User: The target is a Deinococcus protein containing a lysozyme inhibitor LprI-like N-terminal domain, and the binder is a 77-residue minibinder.

Target: MQRMLRNFTAAVLVAAGMTAGGTAQAQNNCNTPGNSFEDVYCLSKVFVKADDDLNVAYQKLLKRLSPRAQATLRRTQRAWVSARNTDCTATDSKMGDIIYIGCAVDRTTARTNFLNDRYRECISSGCQPAKLNE

Starting binder: VLPFSSIDSSRPVSLEDLSEGGLTITPVEQKRVVDDDDDDEYLYLTVEVSRDGVLLRRLVLAKPVKPNKPYKSFKKV

Backbone model:
Amino acid sequence: MQRMLRNFTAAVLVAAGMTAGGTAQAQNNCNTPGNSFEDVYCLSKVFVKADDDLNVAYQKLLKRLSPRAQATLRRTQRAWVSARNTDCTATDSKMGDIIYIGCAVDRTTARTNFLNDRYRECISSGCQPAKLNE
Amino acid sequence: VLPFSSIDSSRPVSLEDLSEGGLTITPVEQKRVVDDDDDDEYLYLTVEVSRDGVLLRRLVLAKPVKPNKPYKSFKKV
């Protein structure tokens, strides 16, 4: 409701060239000294990898589930994907569609951990279908 | 059985548009904005998403300067 945003005139520093892309894809920790636009770009690459890992985790878990549990997971995963988009994006009349890239990485990593936890249950003490409703 | 993550091109933007294979993400503009109402300072990076040199779309990526702030502040206010 509050449209805020008064318009914010920022001192736009036009960085010449993004010659130094962060090469560390290792940890989704794109925190260089100076906290620069290279960190934002680095997070975009971390997100791409994290989303790939999410899809791998999802497919691995599906293969361990009964058909009924698969249907549950497909439904809740679809709802989760929709919620990630709603929570991590915004539309602004002047900036257009904005992606909060740290949100995207954090939510994706957390869900991958959730799916991996469910997978570990399936290969040890047994799948827990009731937990797939989250 | 179809893949869970199929992209639906009829929607505005979605995170799946950033994560398809074979994409190149190229920064083209940067802005750092301090929000007087919220105390927060954000880095906005406009990127072009392309495949094989063909521009597919343009997006704005955002990150707060200070860690641990909610990312969806526009919705809370």

What is the site like?

Model: The target offers a helical surface with hydrophobic F37, V40, Y41 and F47 and acidic D51. Beside it, a strand running from D97 to I101 pairs with the binder's third strand. All structures and binding effects described here are computed, not measured.

User: What happens with S19T, P27L, V60M and L61V?

Model: Predicted affinity falls sharply. Originally, binder S19 hydrogen-bonds to target D51, P27 rests on target Y41, and third-strand V60 and L61 cover target I98, I99 and V40. The candidate has no reliable placement, so contacts cannot show which replacement matters. The starting design remains the incumbent, the best so far and the basis for the next candidate.

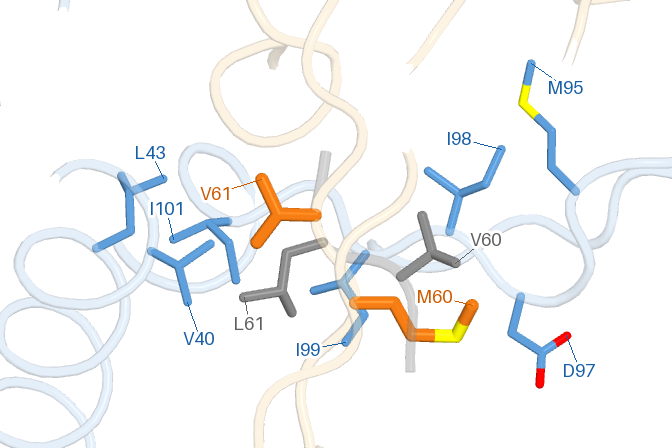
Binder V60M and L61V near target V40, I98 and I99, with old side chains gray, new ones orange and target residues blue. These views use one predicted model apiece and draw its polar contacts as dashes; the text follows the consensus of the predictions, so the two can differ.

User: How about F4N, R32A, A62Y and V77H?

Model: Predicted binding is about the same, so the incumbent stays. In the binder's third strand, Y62 keeps alanine's backbone hydrogen bonds to target I99 and I101, and extends its packing from target Y100 to I98 and I99 as the pose shifts. The other replaced positions make little or no contact.

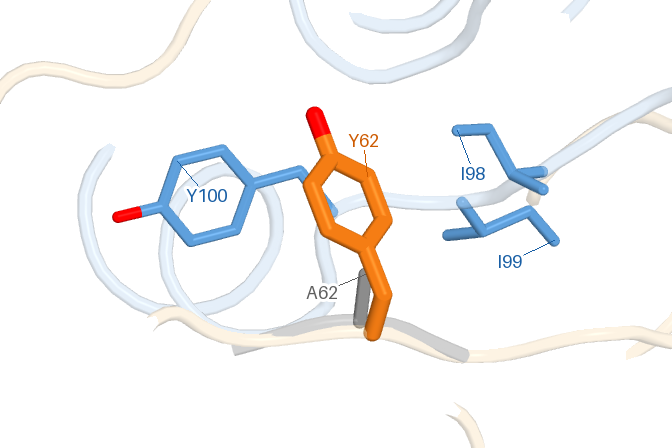
Binder A62Y beside target I98, I99 and Y100.

User: And S19R, D37N and K75I?

Model: Predicted binding is much weaker, and no dependable pose emerges. Binder loop residues D37 and K75 have little contact to lose. Arginine at 19 might seem suited to target D51, but could be too long for the space serine occupies. This candidate does not isolate that effect.

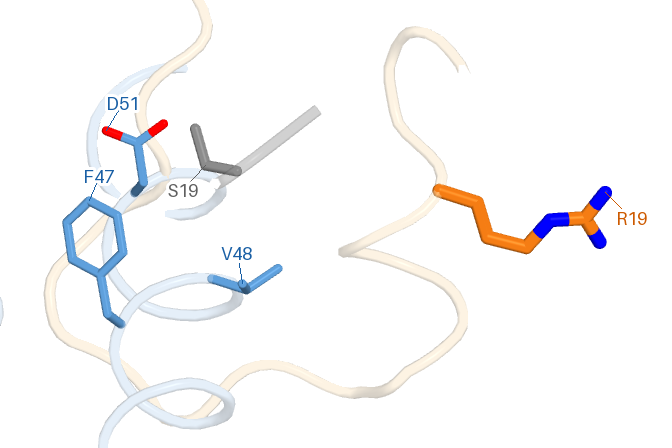
Binder S19R, laid onto the earlier pose, near target F47, V48 and D51.

User: What do E16D, S19T and G21P do?

Model: Predicted affinity rises, and all three enter the incumbent. In the binder's second helix, T19 gives up serine's hydrogen bond to target D51 but packs against both D51 and F47, plausibly through its added methyl group. Binder D16 loses glutamate's hydrogen bond to target N85, and loop residue P21 makes no lasting contact. The pose shifts, bringing binder L15 against target T89. No single replacement can take the credit, and S19T also appears in the rejected first candidate.

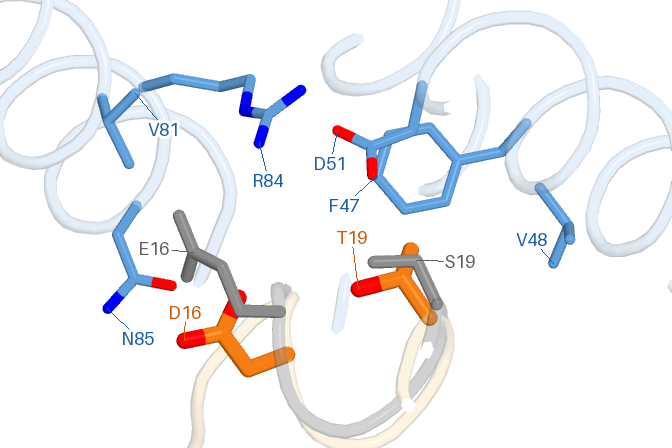
Binder S19T and E16D with target F47, D51 and N85.

User: What about V28T, L45N and L61V?

Model: The modelled interface deteriorates greatly. Binder L45, in the second strand, covers target F37, V40 and Y41; asparagine loses Y41 and puts a polar amide on a greasy surface, a likely cost. In the shifted pose, binder L43 also leaves target N35, F37 and V40. Binder V61 trades target I99 for V40 and I101, while T28 only grazes target F37.

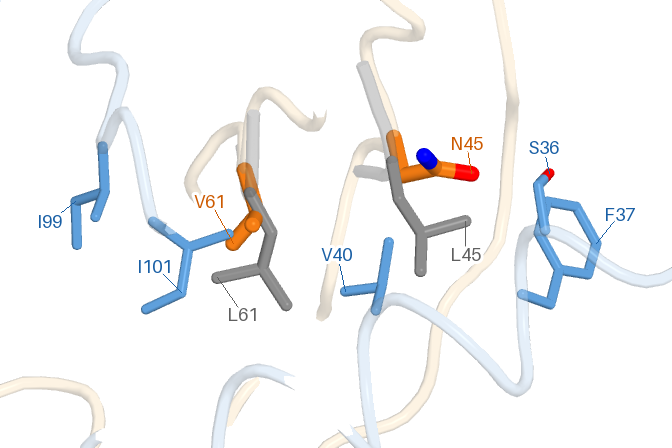
Binder L45N and L61V near target F37, V40 and I101, with the old binder laid onto the new pose.

User: How do L18V, L43M, R57K and A62H fare?

Model: Predicted affinity falls steeply. In the incumbent, binder L18 meets target F47 and I99, L43 lies against target F37 and its neighbours, R57 forms a salt bridge with target D97, and A62 pairs with the target strand. Disturbing these together may be too much, but the candidate's pose is too uncertain to tell.

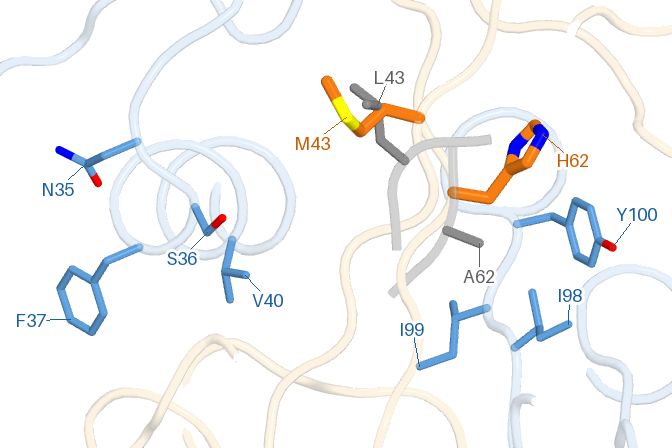
Binder A62H and L43M with target F37, V40 and Y100.

User: And L59I, V60A, L61M and V65I?

Model: Predicted affinity is essentially level, and none is kept. Binder A60 loses packing on target I98 but preserves the backbone pairing, and I59 still touches target I99. Binder M61 moves to target V40 and S44, while loop residue I65 replaces a backbone hydrogen bond to target N35 with packing. Gains and losses in the shifted pose may cancel.

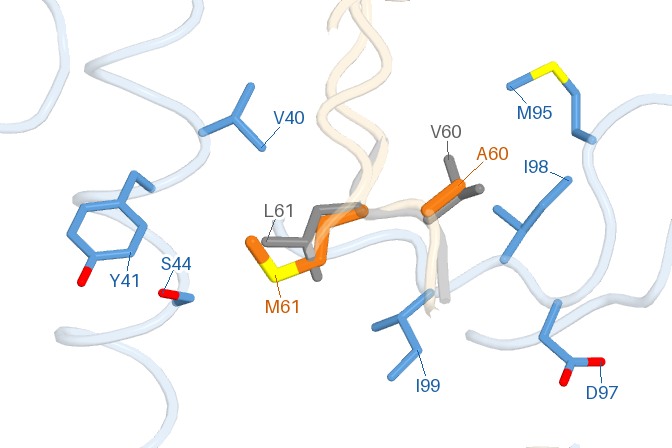
Binder V60A and L61M near target V40, S44 and I98, with the old binder laid onto the new pose.

User: What comes of D8N, Y42W, Y44A and Y71D?

Model: The modelled interface improves, making this candidate the incumbent. In the binder's second strand, W42 keeps the contact with target Y100 using a broader ring, while A44 largely withdraws from target M95. Binder loop residue D71 loses tyrosine's contact with target G102, and position 8 stays unengaged. The pose shifts, and binder L59 reaches target D97. The larger ring or the removal of bulk elsewhere could help, but the contacts do not clearly explain the gain.

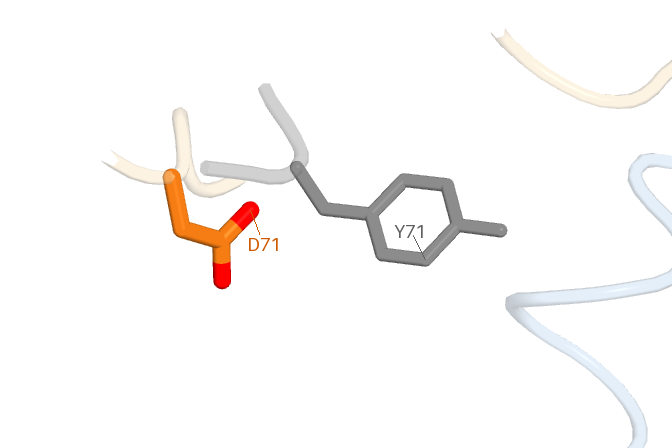
Binder Y71D, with the old binder laid onto the new pose and no target residue close enough to draw.

User: What about L15F, A44F and K63L?

Model: Predicted binding is weaker. Binder F15 occupies leucine's pocket among target F47, R84, T89, I99 and A104, but loses the backbone hydrogen bond to N85. Binder L63 cannot make lysine's hydrogen bond to the target G34 backbone. Added packing, including binder F44 on target M95, apparently does not compensate.

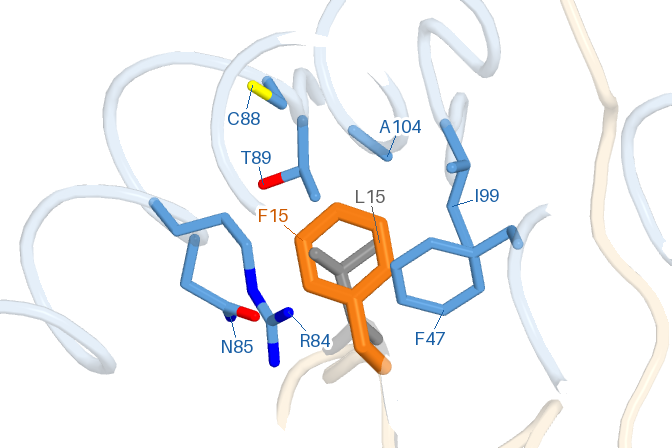
Binder L15F among target F47, R84, N85 and I99.

User: How about V13R, V60R and K66N?

Model: Predicted affinity falls, and the binder adopts a different pose. Its loop residue V13 nestles against target T89, D97 and I99, whereas arginine finds no stable partner. Binder R60 gains a hydrogen bond to the target M95 backbone but loses the pairing with D97. Position 66 has no steady contact either way. Loosening around target D97 is a plausible cause.

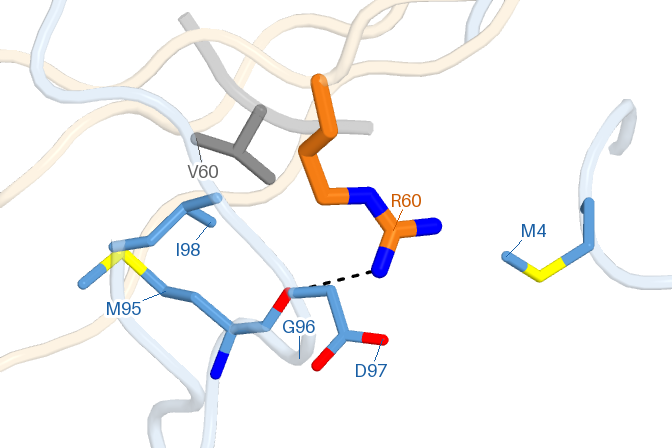
Binder V60R beside target M95, D97 and I98.

User: What happens with V13A, R32G, L43K and L45E?

Model: There is a large fall in predicted affinity. Binder K43 forms a salt bridge with target D39 but abandons F37 and V40; binder E45 hydrogen-bonds to target S36 but leaves Y41. Charges probably suit this hydrophobic patch poorly. The smaller binder A13 also loses target T89 and I99, as does L15 in the shifted pose, while G32 gives up only a glancing contact.

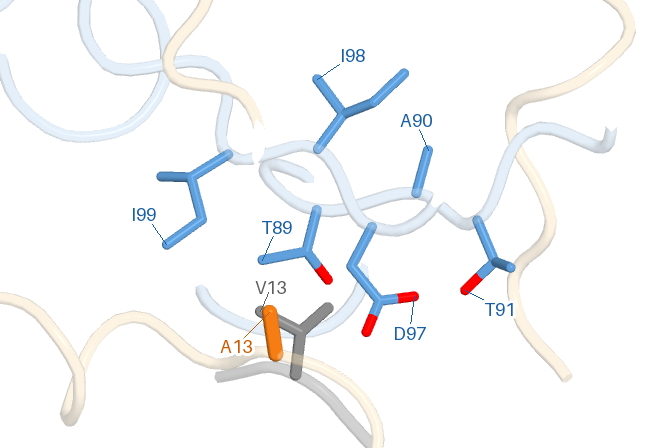
Binder V13A near target T89, D97 and I99.

User: And L15Q, R32K and R57Y?

Model: The modelled interface deteriorates severely. Polar Q15 leaves the pocket that binder L15 fills, and binder Y57 cannot keep the salt bridge to target D97. As the pose shifts, binder L18 loses target I99 and V60 unpairs from target D97. Position 32 still only brushes target F37, so the other two replacements are likelier causes.

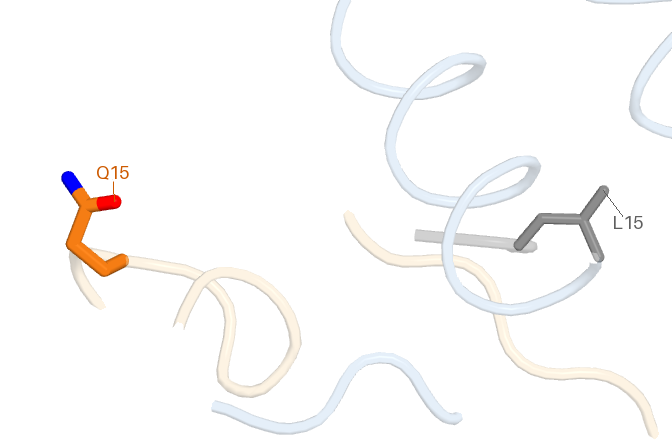
Binder L15Q, with the old binder laid onto the new pose and no target residue near enough to show.

User: What do I25L, L59E and F74M do?

Model: They make predicted binding weaker. In the binder's first strand, L25 keeps its backbone hydrogen bond to target Y41 but loses the packing. Binder E59 stays on target I99 and leaves D97, perhaps through charge repulsion; binder R57 and V60 lose their bonds to D97 too. Binder M74 sheds only a faint contact. The shifted pose adds a salt bridge from binder D36 to target K94, apparently not enough.

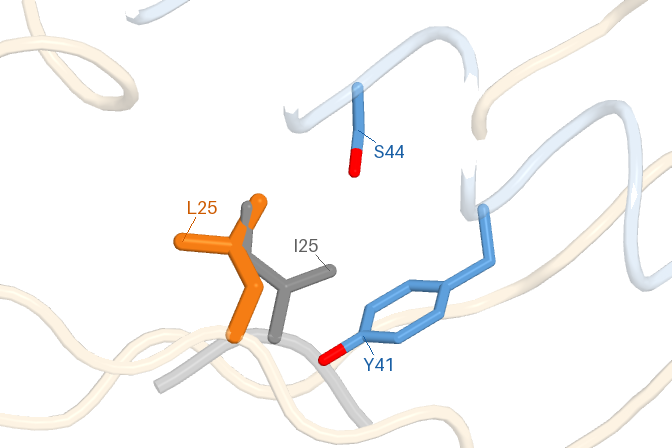
Binder I25L beside target Y41 and S44.

User: How do V13F, S14Q and T19Y fare?

Model: Predicted binding is far weaker. Binder F13 retains valine's partners, Q14 settles against target N85, and Y19 keeps target F47 while exchanging D51 for V48. The larger side chains may force the accompanying shift in pose, but the contacts alone do not explain so large a loss.

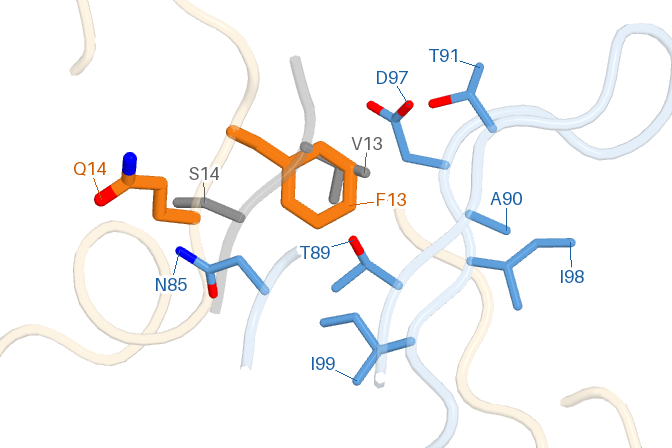
Binder V13F and S14Q with target N85, T89, D97 and I99.

User: What about L45M, V60Y and K63Q?

Model: The modelled interface deteriorates. Binder M45 keeps leucine's partners, and Y60 preserves the strand pairing while adding target M95. The clearest change is at binder 63, where glutamine loses target G34 and V40 and bonds to the G102 backbone instead. Lysine's reach may matter, as the K63L candidate also suggests, though neither isolates it.

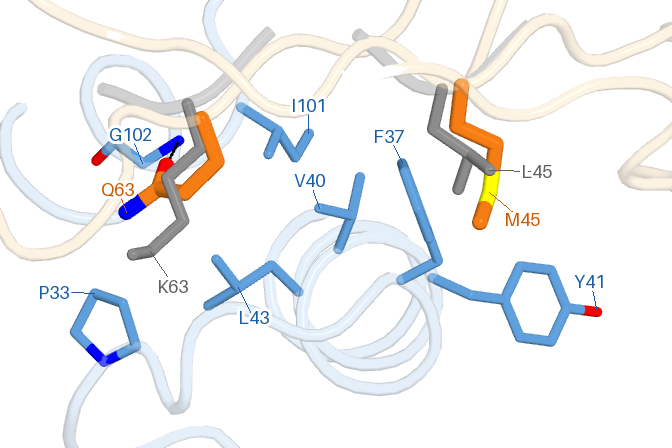
Binder K63Q and L45M near target F37, V40, Y41 and G102.

User: And V13L, T19D, Q30V and V60E?

Model: Predicted affinity falls a long way. Binder D19 loses target F47 and places a negative charge beside D51, a likely source of repulsion. Binder L13 adds contacts with target N85 and I98, while binder V30 and E60 keep their predecessors' partners. The pose shifts, and binder L43 comes off target F37.

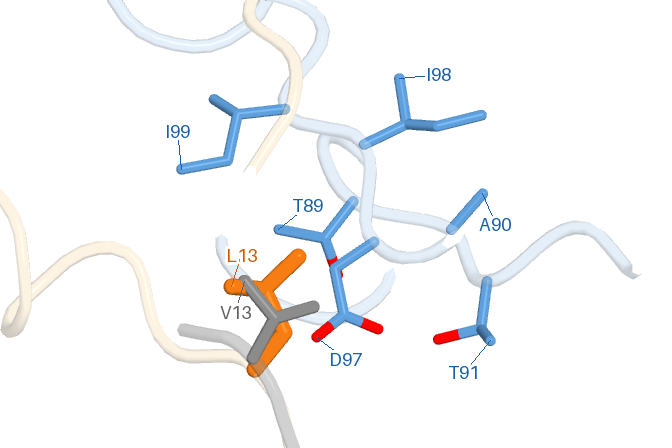
Binder V13L against target T89, D97, I98 and I99.

User: Which design is best overall?

Model: It is the incumbent carrying D8N, E16D, S19T, G21P, Y42W, Y44A and Y71D. Its predicted binding is stronger than the starting design's, and its interface is modelled with confidence.

Final binder: VLPFSSINSSRPVSLDDLTEPGLTITPVEQKRVVDDDDDDEWLALTVEVSRDGVLLRRLVLAKPVKPNKPDKSFKKV

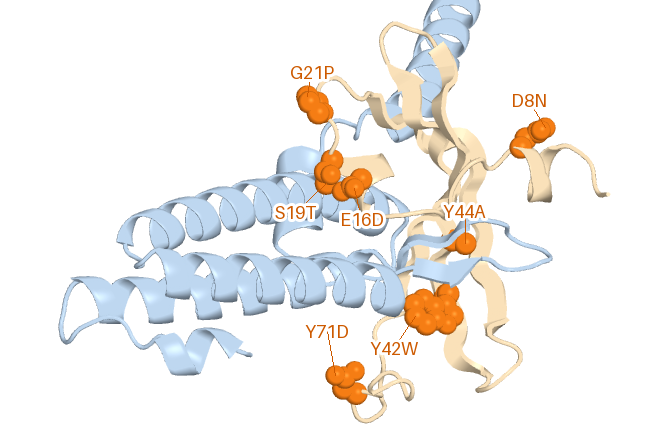
The final complex, with the target pale blue, the binder pale orange and side chains that differ from the start as orange spheres.

User: What does this target want from a binder?

Model: The predictions favor a paired strand flanked by hydrophobic packing, although grouped replacements make each side-chain preference an inference. Binder positions 60 and 62 bond through their backbones to target D97, I99 and I101, and allow some side-chain variety. Nearby, the favored binder residues are R57 for target D97, K63 for the target G34 backbone, and an aromatic ring at 42 for target Y100.

On one flank, binder V13, L15 and L18 cluster around target I99, with a small, neutral residue such as threonine at 19 against target F47 and D51. On the other, binder I25, L43 and L45 cover target F37, V40 and Y41.

The predictions disfavor polar or charged residues at binder 15, 43 and 45, extra bulk at 13, 15 and 19, and acidic side chains facing target D51 or D97. They favor preserving this packing and pairing over adding contacts at their expense.